User: The target is a DUF2283 domain-containing protein from a Planctomycetota bacterium.

Target: MRILYDRQTDTAYLLLSDDAEKSRTHACDPIDVNGEINLDFGPDGELIGLEVQQARRMLPADLLATAEKKRISSRIAPPSVPPPMT

Starting nanobody, numbered sequentially: QVQLQESGGGLVQAGGSLRLSCAASGNTDNITDVGWYRQAPGKERELVAGIFRYSIKEYADSVKGRFTISRDNAKNTVYLQMNSLKPEDTAVYYCAVVVDGDDDDDDGPYYWGQGTQVTVSS

This is the structural model for those sequences.
Amino acid sequence: MRILYDRQTDTAYLLLSDDAEKSRTHACDPIDVNGEINLDFGPDGELIGLEVQQARRMLPADLLATAEKKRISSRIAPPSVPPPMT
Amino acid sequence: QVQLQESGGGLVQAGGSLRLSCAASGNTDNITDVGWYRQAPGKERELVAGIFRYSIKEYADSVKGRFTISRDNAKNTVYLQMNSLKPEDTAVYYCAVVVDGDDDDDDGPYYWGQGTQVTVSS
């Protein structure tokens, strides 16, 4: 299991499996969980990962301290202007 | 600095297959995400398939079951196997990577390939 933490956005991602495929994401009701938690599921219905916003509030501090400090993107986003060709 | 070289595009009949390749060179050790995007004329660039969070594969709904993303770590190359191609898949396909920086004001530049044309005729 790997824990990733993006300091710029205060987002954590808990990788529960390696070489997983995401089939769908479930966004937890923000009122019910008092925050933003997204659950990623594989094609067989297995939980493969969790994305947690406001990680300093939502996660135990000792758990977050063990996290790898990495950028977390939701996907590769294109730039607003394509880079010039060389 | 990362350089990307795309190959494998071309003209193919509907129902056919193509395999796109994206070879990465340079400082490839900190690539966190890799993906294939496509842009049809008059449309926005959209994600087709990617490997995110170092290991999680994701596909656009329109290509699930037909396209497969993979990588060969020894060659620093990412592949897109495209099967059961449809005319709607006609686009320029771009490879892209995200490189993790260790400073907070630049978390890694995005690097894009120049694109490879895929044309699916009926």
């Amino acid at each position: 299991m790997r824990i990733l933490y993006d300091r710029q956005t205060d987002t954590a991602y808990l990788l529960l499996s390696d070489d997983a495929e995401k089939s769908r994401t479930h966004a937890c009701d923000p009122i019910d969980v008092n925050g933003e938690i997204n659950l990623d599921f594989g094609p067989d219905g297995e939980l493969i990962g969790l994305e947690v916003q406001q990680a300093r509030r939502m996660l135990p501090a000792d758990l977050l301290a063990t996290a790898e400090k990495k950028r977390i993107s939701s996907r590769i986003a294109p730039p607003s202007v394509p880079p010039p060709m060389t | 600095q990362v350089q990307l070289q795309e190959s494998g595009g071309g003209l193919v009949q509907a129902g056919g297959s193509l395999r796109l390749s994206c070879a990465a060179s340079g400082n490839t050790d900190n690539i966190t995400d890799v993906g294939w995007y496509r842009q049809a004329p008059g449309k926005e660039r959209e994600l087709v398939a990617g490997i995110f969070r170092y290991s999680i594969k994701e596909y656009a709904d329109s290509v699930k079951g037909r396209f497969t993303i993979s990588r060969d770590n020894a060659k620093n190359t990412v592949y897109l196997q495209m099967n059961s191609l449809k005319p709607e898949d006609t686009a320029v396909y771009y490879c892209a990577v995200v490189v993790d920086g260790d400073d907070d004001d630049d978390d890694g530049p995005y690097y894009w390939g120049q694109g490879t044309q895929v044309t699916v005729s009926s």

Expert: Every structure and effect described here is predicted, and none comes from a binding measurement.

User: What does R53N/E58M/D102E do to the binder?

Expert: Binder R53 lies against target L4, Y13 and L15, forms a salt bridge with E51 and hydrogen-bonds to the S73 backbone. Binder E58 pairs with target K22, and D102 has no lasting partner. The mutant is predicted to be neutral. In a shifted pose, N53 holds only target S73, M58 meets K22 and E102 grazes Q8. New backbone bonds elsewhere may offset the losses.

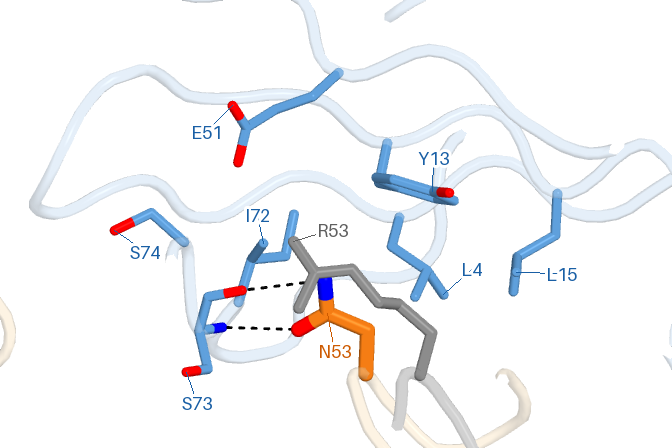
R53N, old side chain gray and new orange, with target L4, Y13, L15, E51 and S73 in blue. Only one of the repeated predictions is pictured each time, with dashes for its possible hydrogen bonds; a bond that most other predictions lack is treated as absent in the text.

User: And R53V/D100F?

Expert: This replaces the same arginine and D100, which forms a salt bridge with target K70. Predicted affinity increases, making this the best design so far. The pose shifts, with V53 against target Y13 and F100 along target R71, I72 and S73. Nonpolar packing may outweigh the lost salt bridges, though neither mutation is isolated.

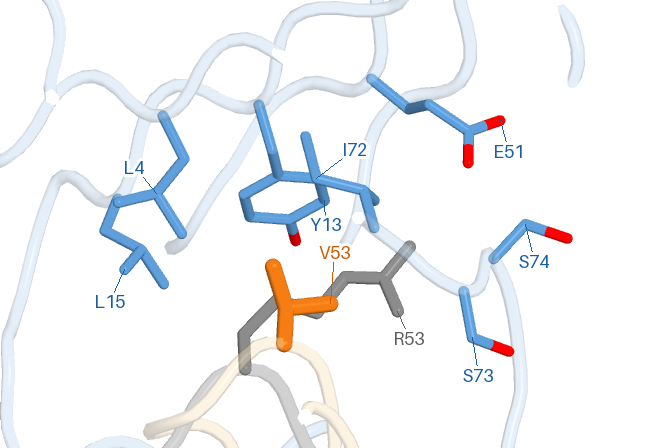
R53V with target L4, Y13, L15 and E51.

User: What about S55T/E58I?

Expert: S55 touches target L15 and bonds to the D18 backbone, while E58 pairs with target K22. Predicted affinity is about unchanged. T55 only brushes target L15 and A20, and I58 rests on K22, perhaps replacing charge attraction with packing.

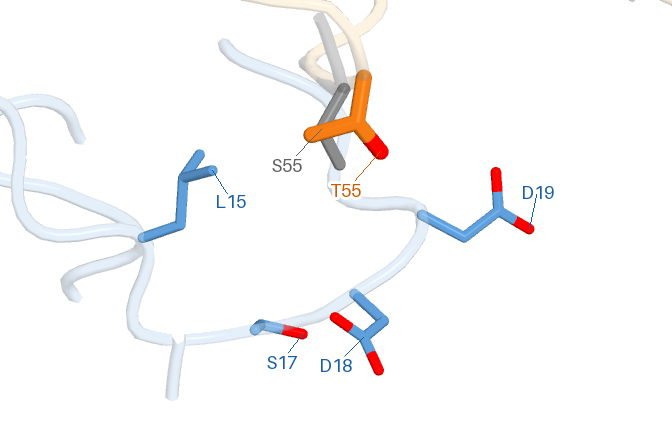
S55T with target L15 and D18.

User: How does E58I/G108P fare?

Expert: E58 again starts paired with target K22, and G108 in CDR3 has no stable contact. The pair is predicted to be neutral. I58 meets target K22 and the P108 backbone bonds to R75, but some framework contacts disappear.

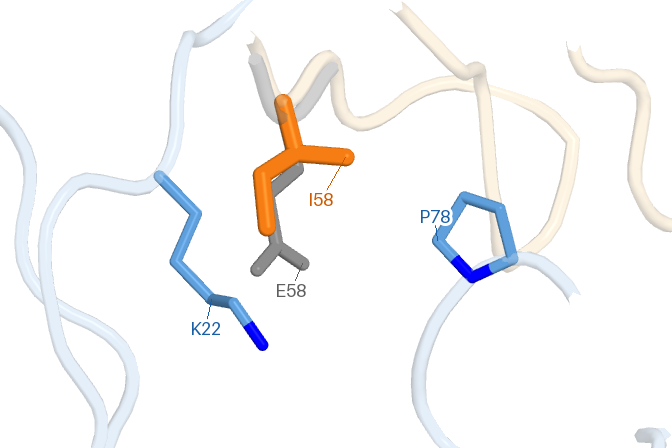
E58I with target K22 and P78.

User: What happens with D33Y/Y54L?

Expert: D33 hydrogen-bonds to target S73. Y54 covers target L4 and K70 and bonds to the R71 backbone. Predicted affinity decreases. Y33 leans on target R75 and L54 keeps the packing, but both hydrogen bonds vanish, a plausible cause.

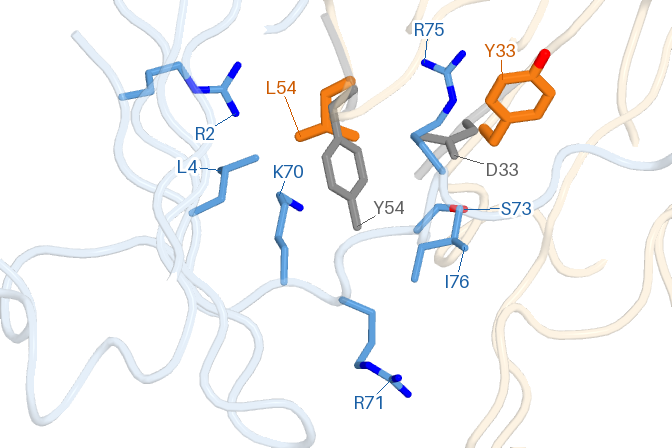
D33Y/Y54L with target L4, K70, R71, S73 and R75.

User: And D29N/F100M?

Expert: D29 has no regular partner, while F100 lies along target R71, I72 and S73. The predicted effect is neutral. N29 stays free and M100 covers the same stretch, suggesting that a ring is not essential there.

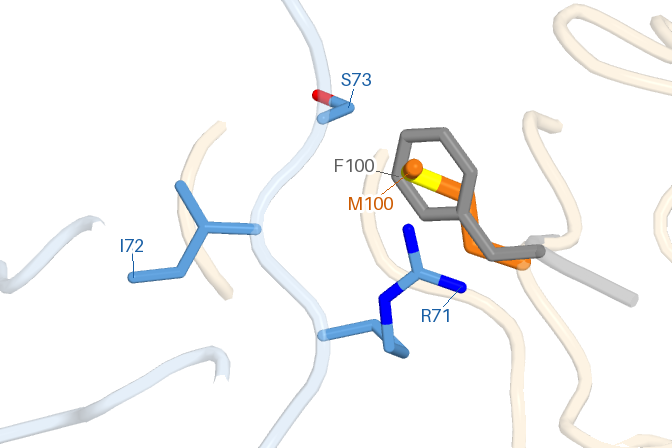
F100M with target R71, I72 and S73.

User: What about F52I/E58I/G108P?

Expert: F52 and G108 lack steady contacts here, and E58 pairs with target K22. The mutant is predicted to be beneficial, and all three mutations carry forward. I52 and I58 converge on target I76, I58 also touches K22, and P108 is free. Since E58I/G108P alone is neutral, F52I makes the difference in this combination, probably by fitting better around target I76.

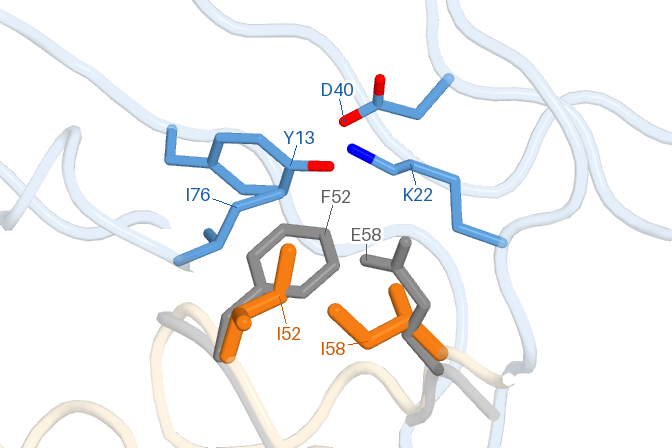
F52I/E58I with target Y13, K22 and I76.

User: What does T32Y/D106E/P108E do?

Expert: T32 grazes target R71 and S73, D106 grazes target T9 and R71, and P108 is unengaged. Predicted affinity decreases. Neither glutamate finds a partner. Y32 takes up target I72 and S73 while binder F100 loses them, so the rings may compete for one surface.

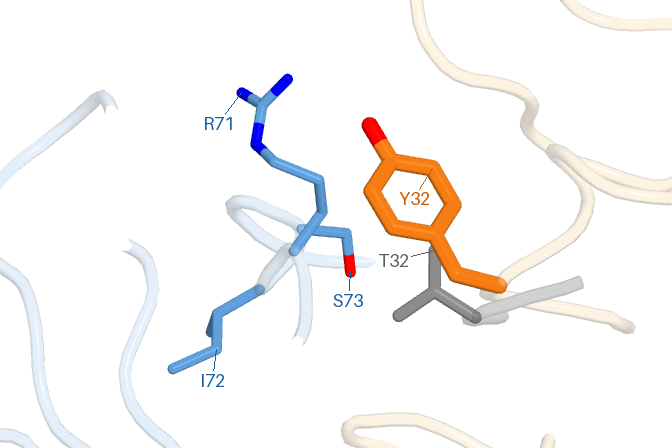
T32Y with target R71, I72 and S73.

User: And T32G/V53G/Y110D?

Expert: T32 skims target R71 and S73, V53 rests on target Y13, and Y110 on target P79. Predicted affinity decreases sharply, and no reliable binding arrangement emerges. Stripping nonpolar bulk from positions 53 and 110 could explain this, but the effects cannot be separated.

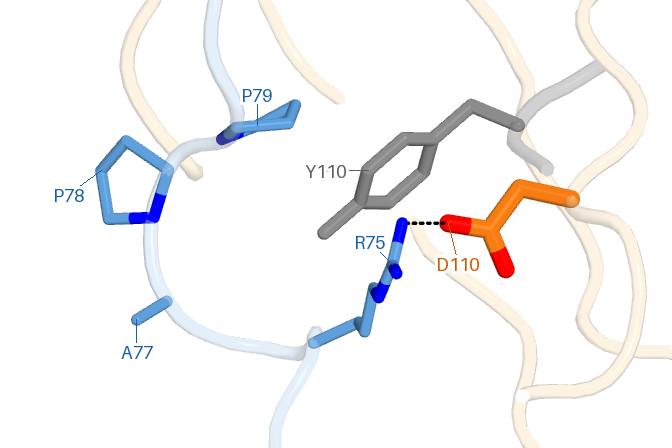
Y110D with target R75, A77, P78 and P79.

User: How about F100W/Y110E?

Expert: F100 spans target R71 to S73, and Y110 touches target P79. The pair is predicted to be deleterious. W100 misses target I72, E110 only brushes R75 and P79, and binder I58 leaves target I76. Poorer nonpolar packing is a likely cause.

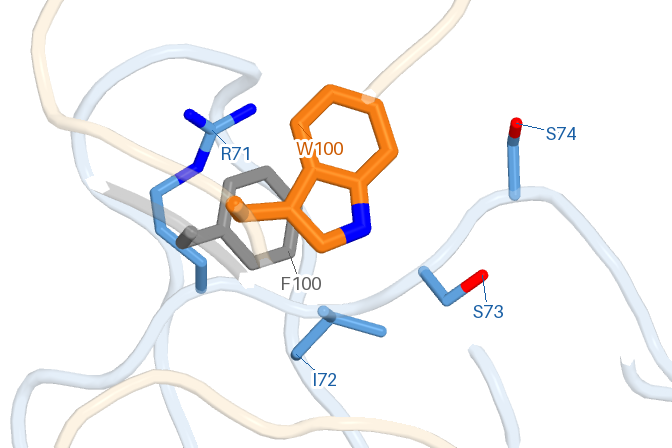
F100W with target R71, I72 and S73.

User: What happens with S55R/Y110M?

Expert: S55 lightly touches target L15, D18 and A20, and Y110 sits on target P79. Predicted affinity holds about level. R55 meets the likewise positive target R2, while M110 reaches target R75 and I76. Added packing may balance the repulsion.

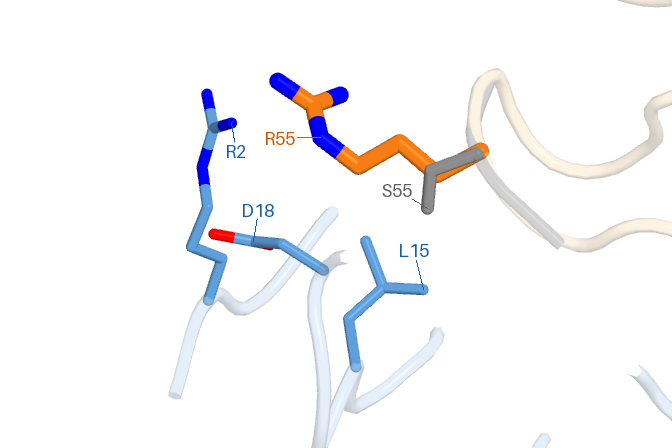
S55R with target R2, L15 and D18.

User: And T32I/D107Y?

Expert: T32 skims target R71 and S73, and D107 has no stable partner. This is predicted to be neutral. Y107 stays free and I32 sits more firmly on the same two residues, perhaps offset by binder I58 losing target I76.

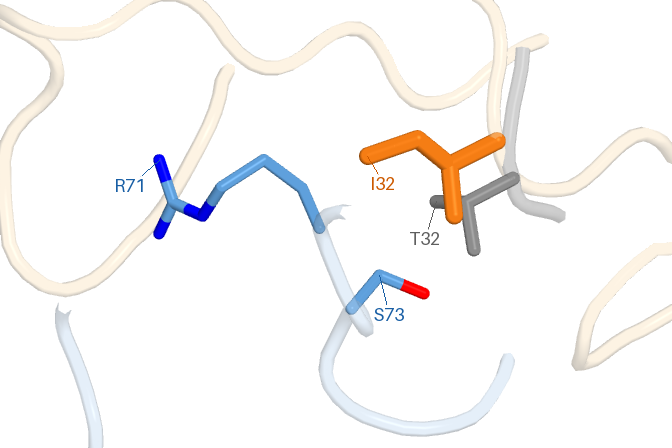
T32I with target R71 and S73.

User: What about V53L/S55T?

Expert: V53 contacts target Y13, and S55 grazes target L15, D18 and A20. Predicted affinity stays much the same. L53 adds target I72, and T55 engages L15 and the D18 backbone. However, binder I56 loses target I48 and binder I58 loses target I76, apparently an even trade.

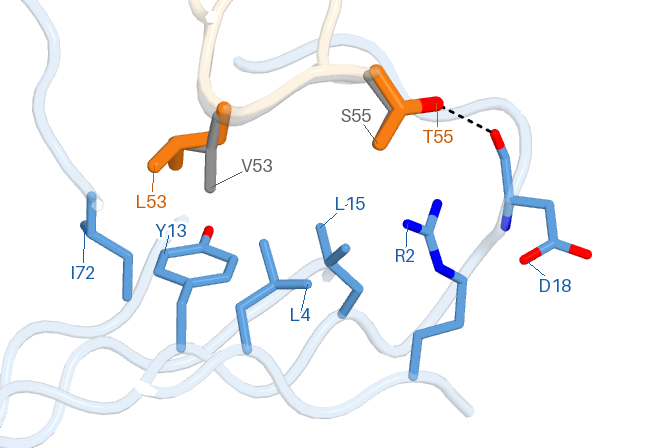
V53L/S55T with target Y13, L15, D18 and I72.

User: How does T32G/S55T fare?

Expert: Both old residues make only glancing contacts, T32 with target R71 and S73, and S55 with target L15, D18 and A20. Predicted affinity increases, and this becomes the best design so far. G32 has no steady contact and T55 remains peripheral. The gains lie elsewhere: binder Y37 bonds to the target A77 backbone, L47 meets target I76, and the G101 backbone bonds to target R71. The mutations may let neighboring segments settle closer.

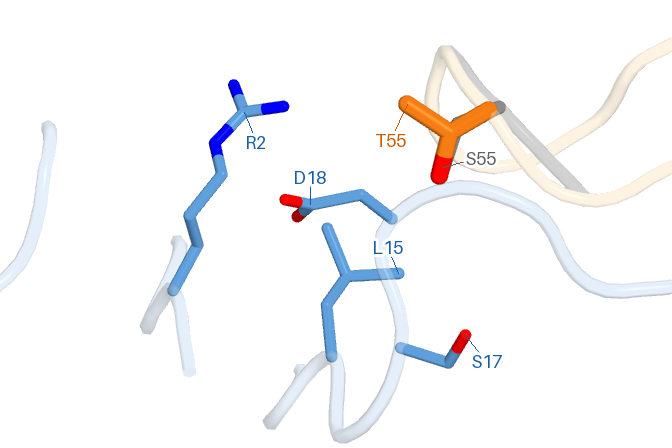
S55T with target R2, L15 and D18.

User: What does G101N/D105Y do?

Expert: Both old residues bond to target R71 through their backbones. The mutant is predicted to be neutral. N101 keeps its bond, while Y105 and binder D104 lose theirs, suggesting that those two bonds contribute little.

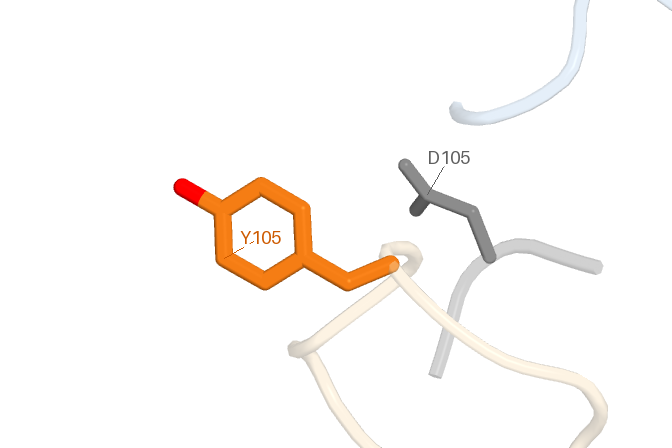
D105Y, with the old binder laid onto the new pose and no target residue close enough to draw.

User: And Y59H/Y110L?

Expert: Y59 rests on target E21. Y110 now covers target I76, A77 and P78 and bonds to the A77 backbone. Predicted affinity is essentially unchanged. L110 merely grazes target R75, but H59 hydrogen-bonds to target E21 through both backbone and side chain, which may compensate.

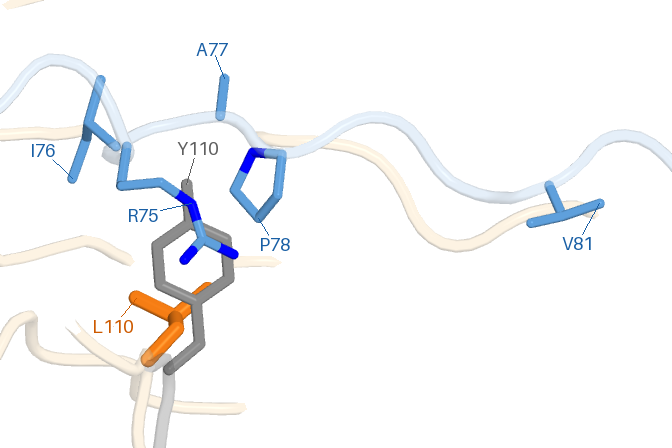
Y110L with target R75, I76, A77 and P78.

User: What about Y54G/I58G/D105E?

Expert: Y54 engages target L4, K70 and R71, I58 touches target K22 and I76, and the D105 backbone bonds to target R71. This is predicted to be strongly deleterious. E105 keeps its bond, but G54 and G58 scarcely reach target K70 and K22, respectively. Removing two large side chains probably leaves gaps and loosens CDR2.

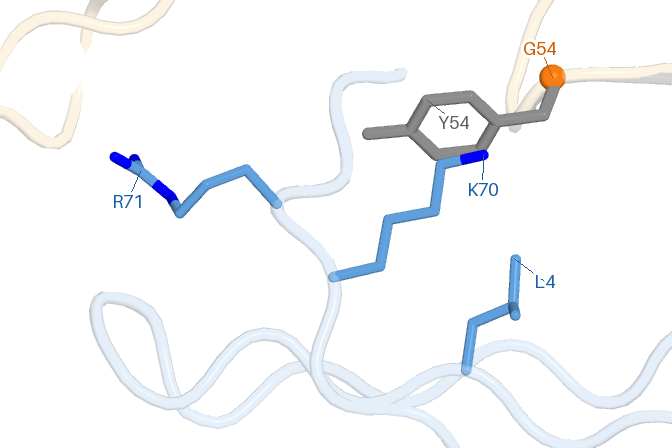
Y54G with target L4, K70 and R71.

User: And Y54E/D104H?

Expert: Y54 has those same contacts, and the D104 backbone bonds to target R71. Predicted affinity decreases. E54 retains the packing and forms salt bridges with target R2 and K70, but sits near the negative target E68. H104 only brushes target Q8. Repulsion and the loss of both bonds to R71 may outweigh the new ion pairs.

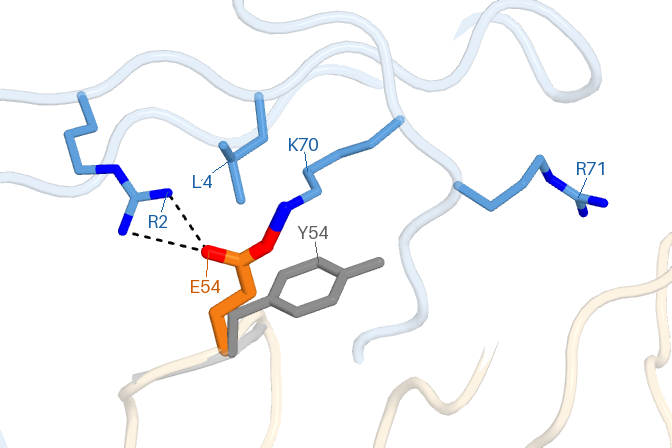
Y54E with target R2, L4, K70 and R71.

User: Which design is best overall, and what does this target want?

Expert: The best carries T32G/F52I/R53V/S55T/E58I/D100F/G108P, with predicted affinity far above that of the start.

Its sequence: QVQLQESGGGLVQAGGSLRLSCAASGNTDNIGDVGWYRQAPGKERELVAGIIVYTIKIYADSVKGRFTISRDNAKNTVYLQMNSLKPEDTAVYYCAVVVFGDDDDDDPPYYWGQGTQVTVSS

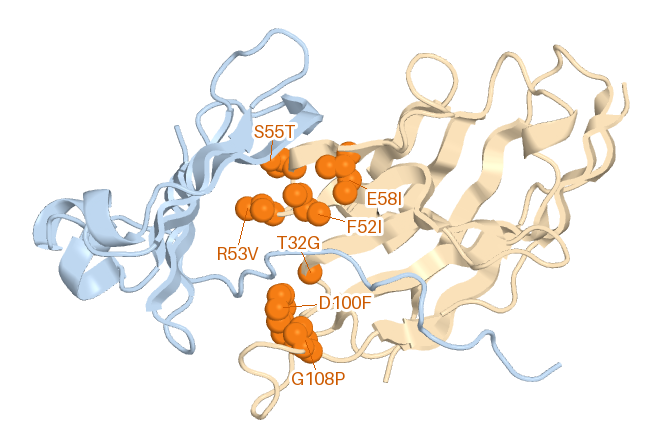
The final complex, target pale blue and binder pale orange, with side chains that differ from the start as orange spheres.

The predictions favor nonpolar packing around target I76, supplied by binder I52 and I58 with framework Y37 and L47. Aliphatic residues at binder positions 53 and 56 cover target Y13 and L15, while the K57 backbone pairs with target A20 and K22. Position 100 suits phenylalanine or methionine along target R71 to S73. Tyrosine appears preferred at 54, where it both packs and hydrogen-bonds, and position 110 accepts tyrosine, methionine or leucine in the combinations tried.

The predictions disfavor glycine at binder positions 53, 54 and 58, acidic residues at 110 and tyrosine at 32, though each warning comes from combined mutations. Extra salt bridges or contacts do not by themselves ensure higher predicted affinity.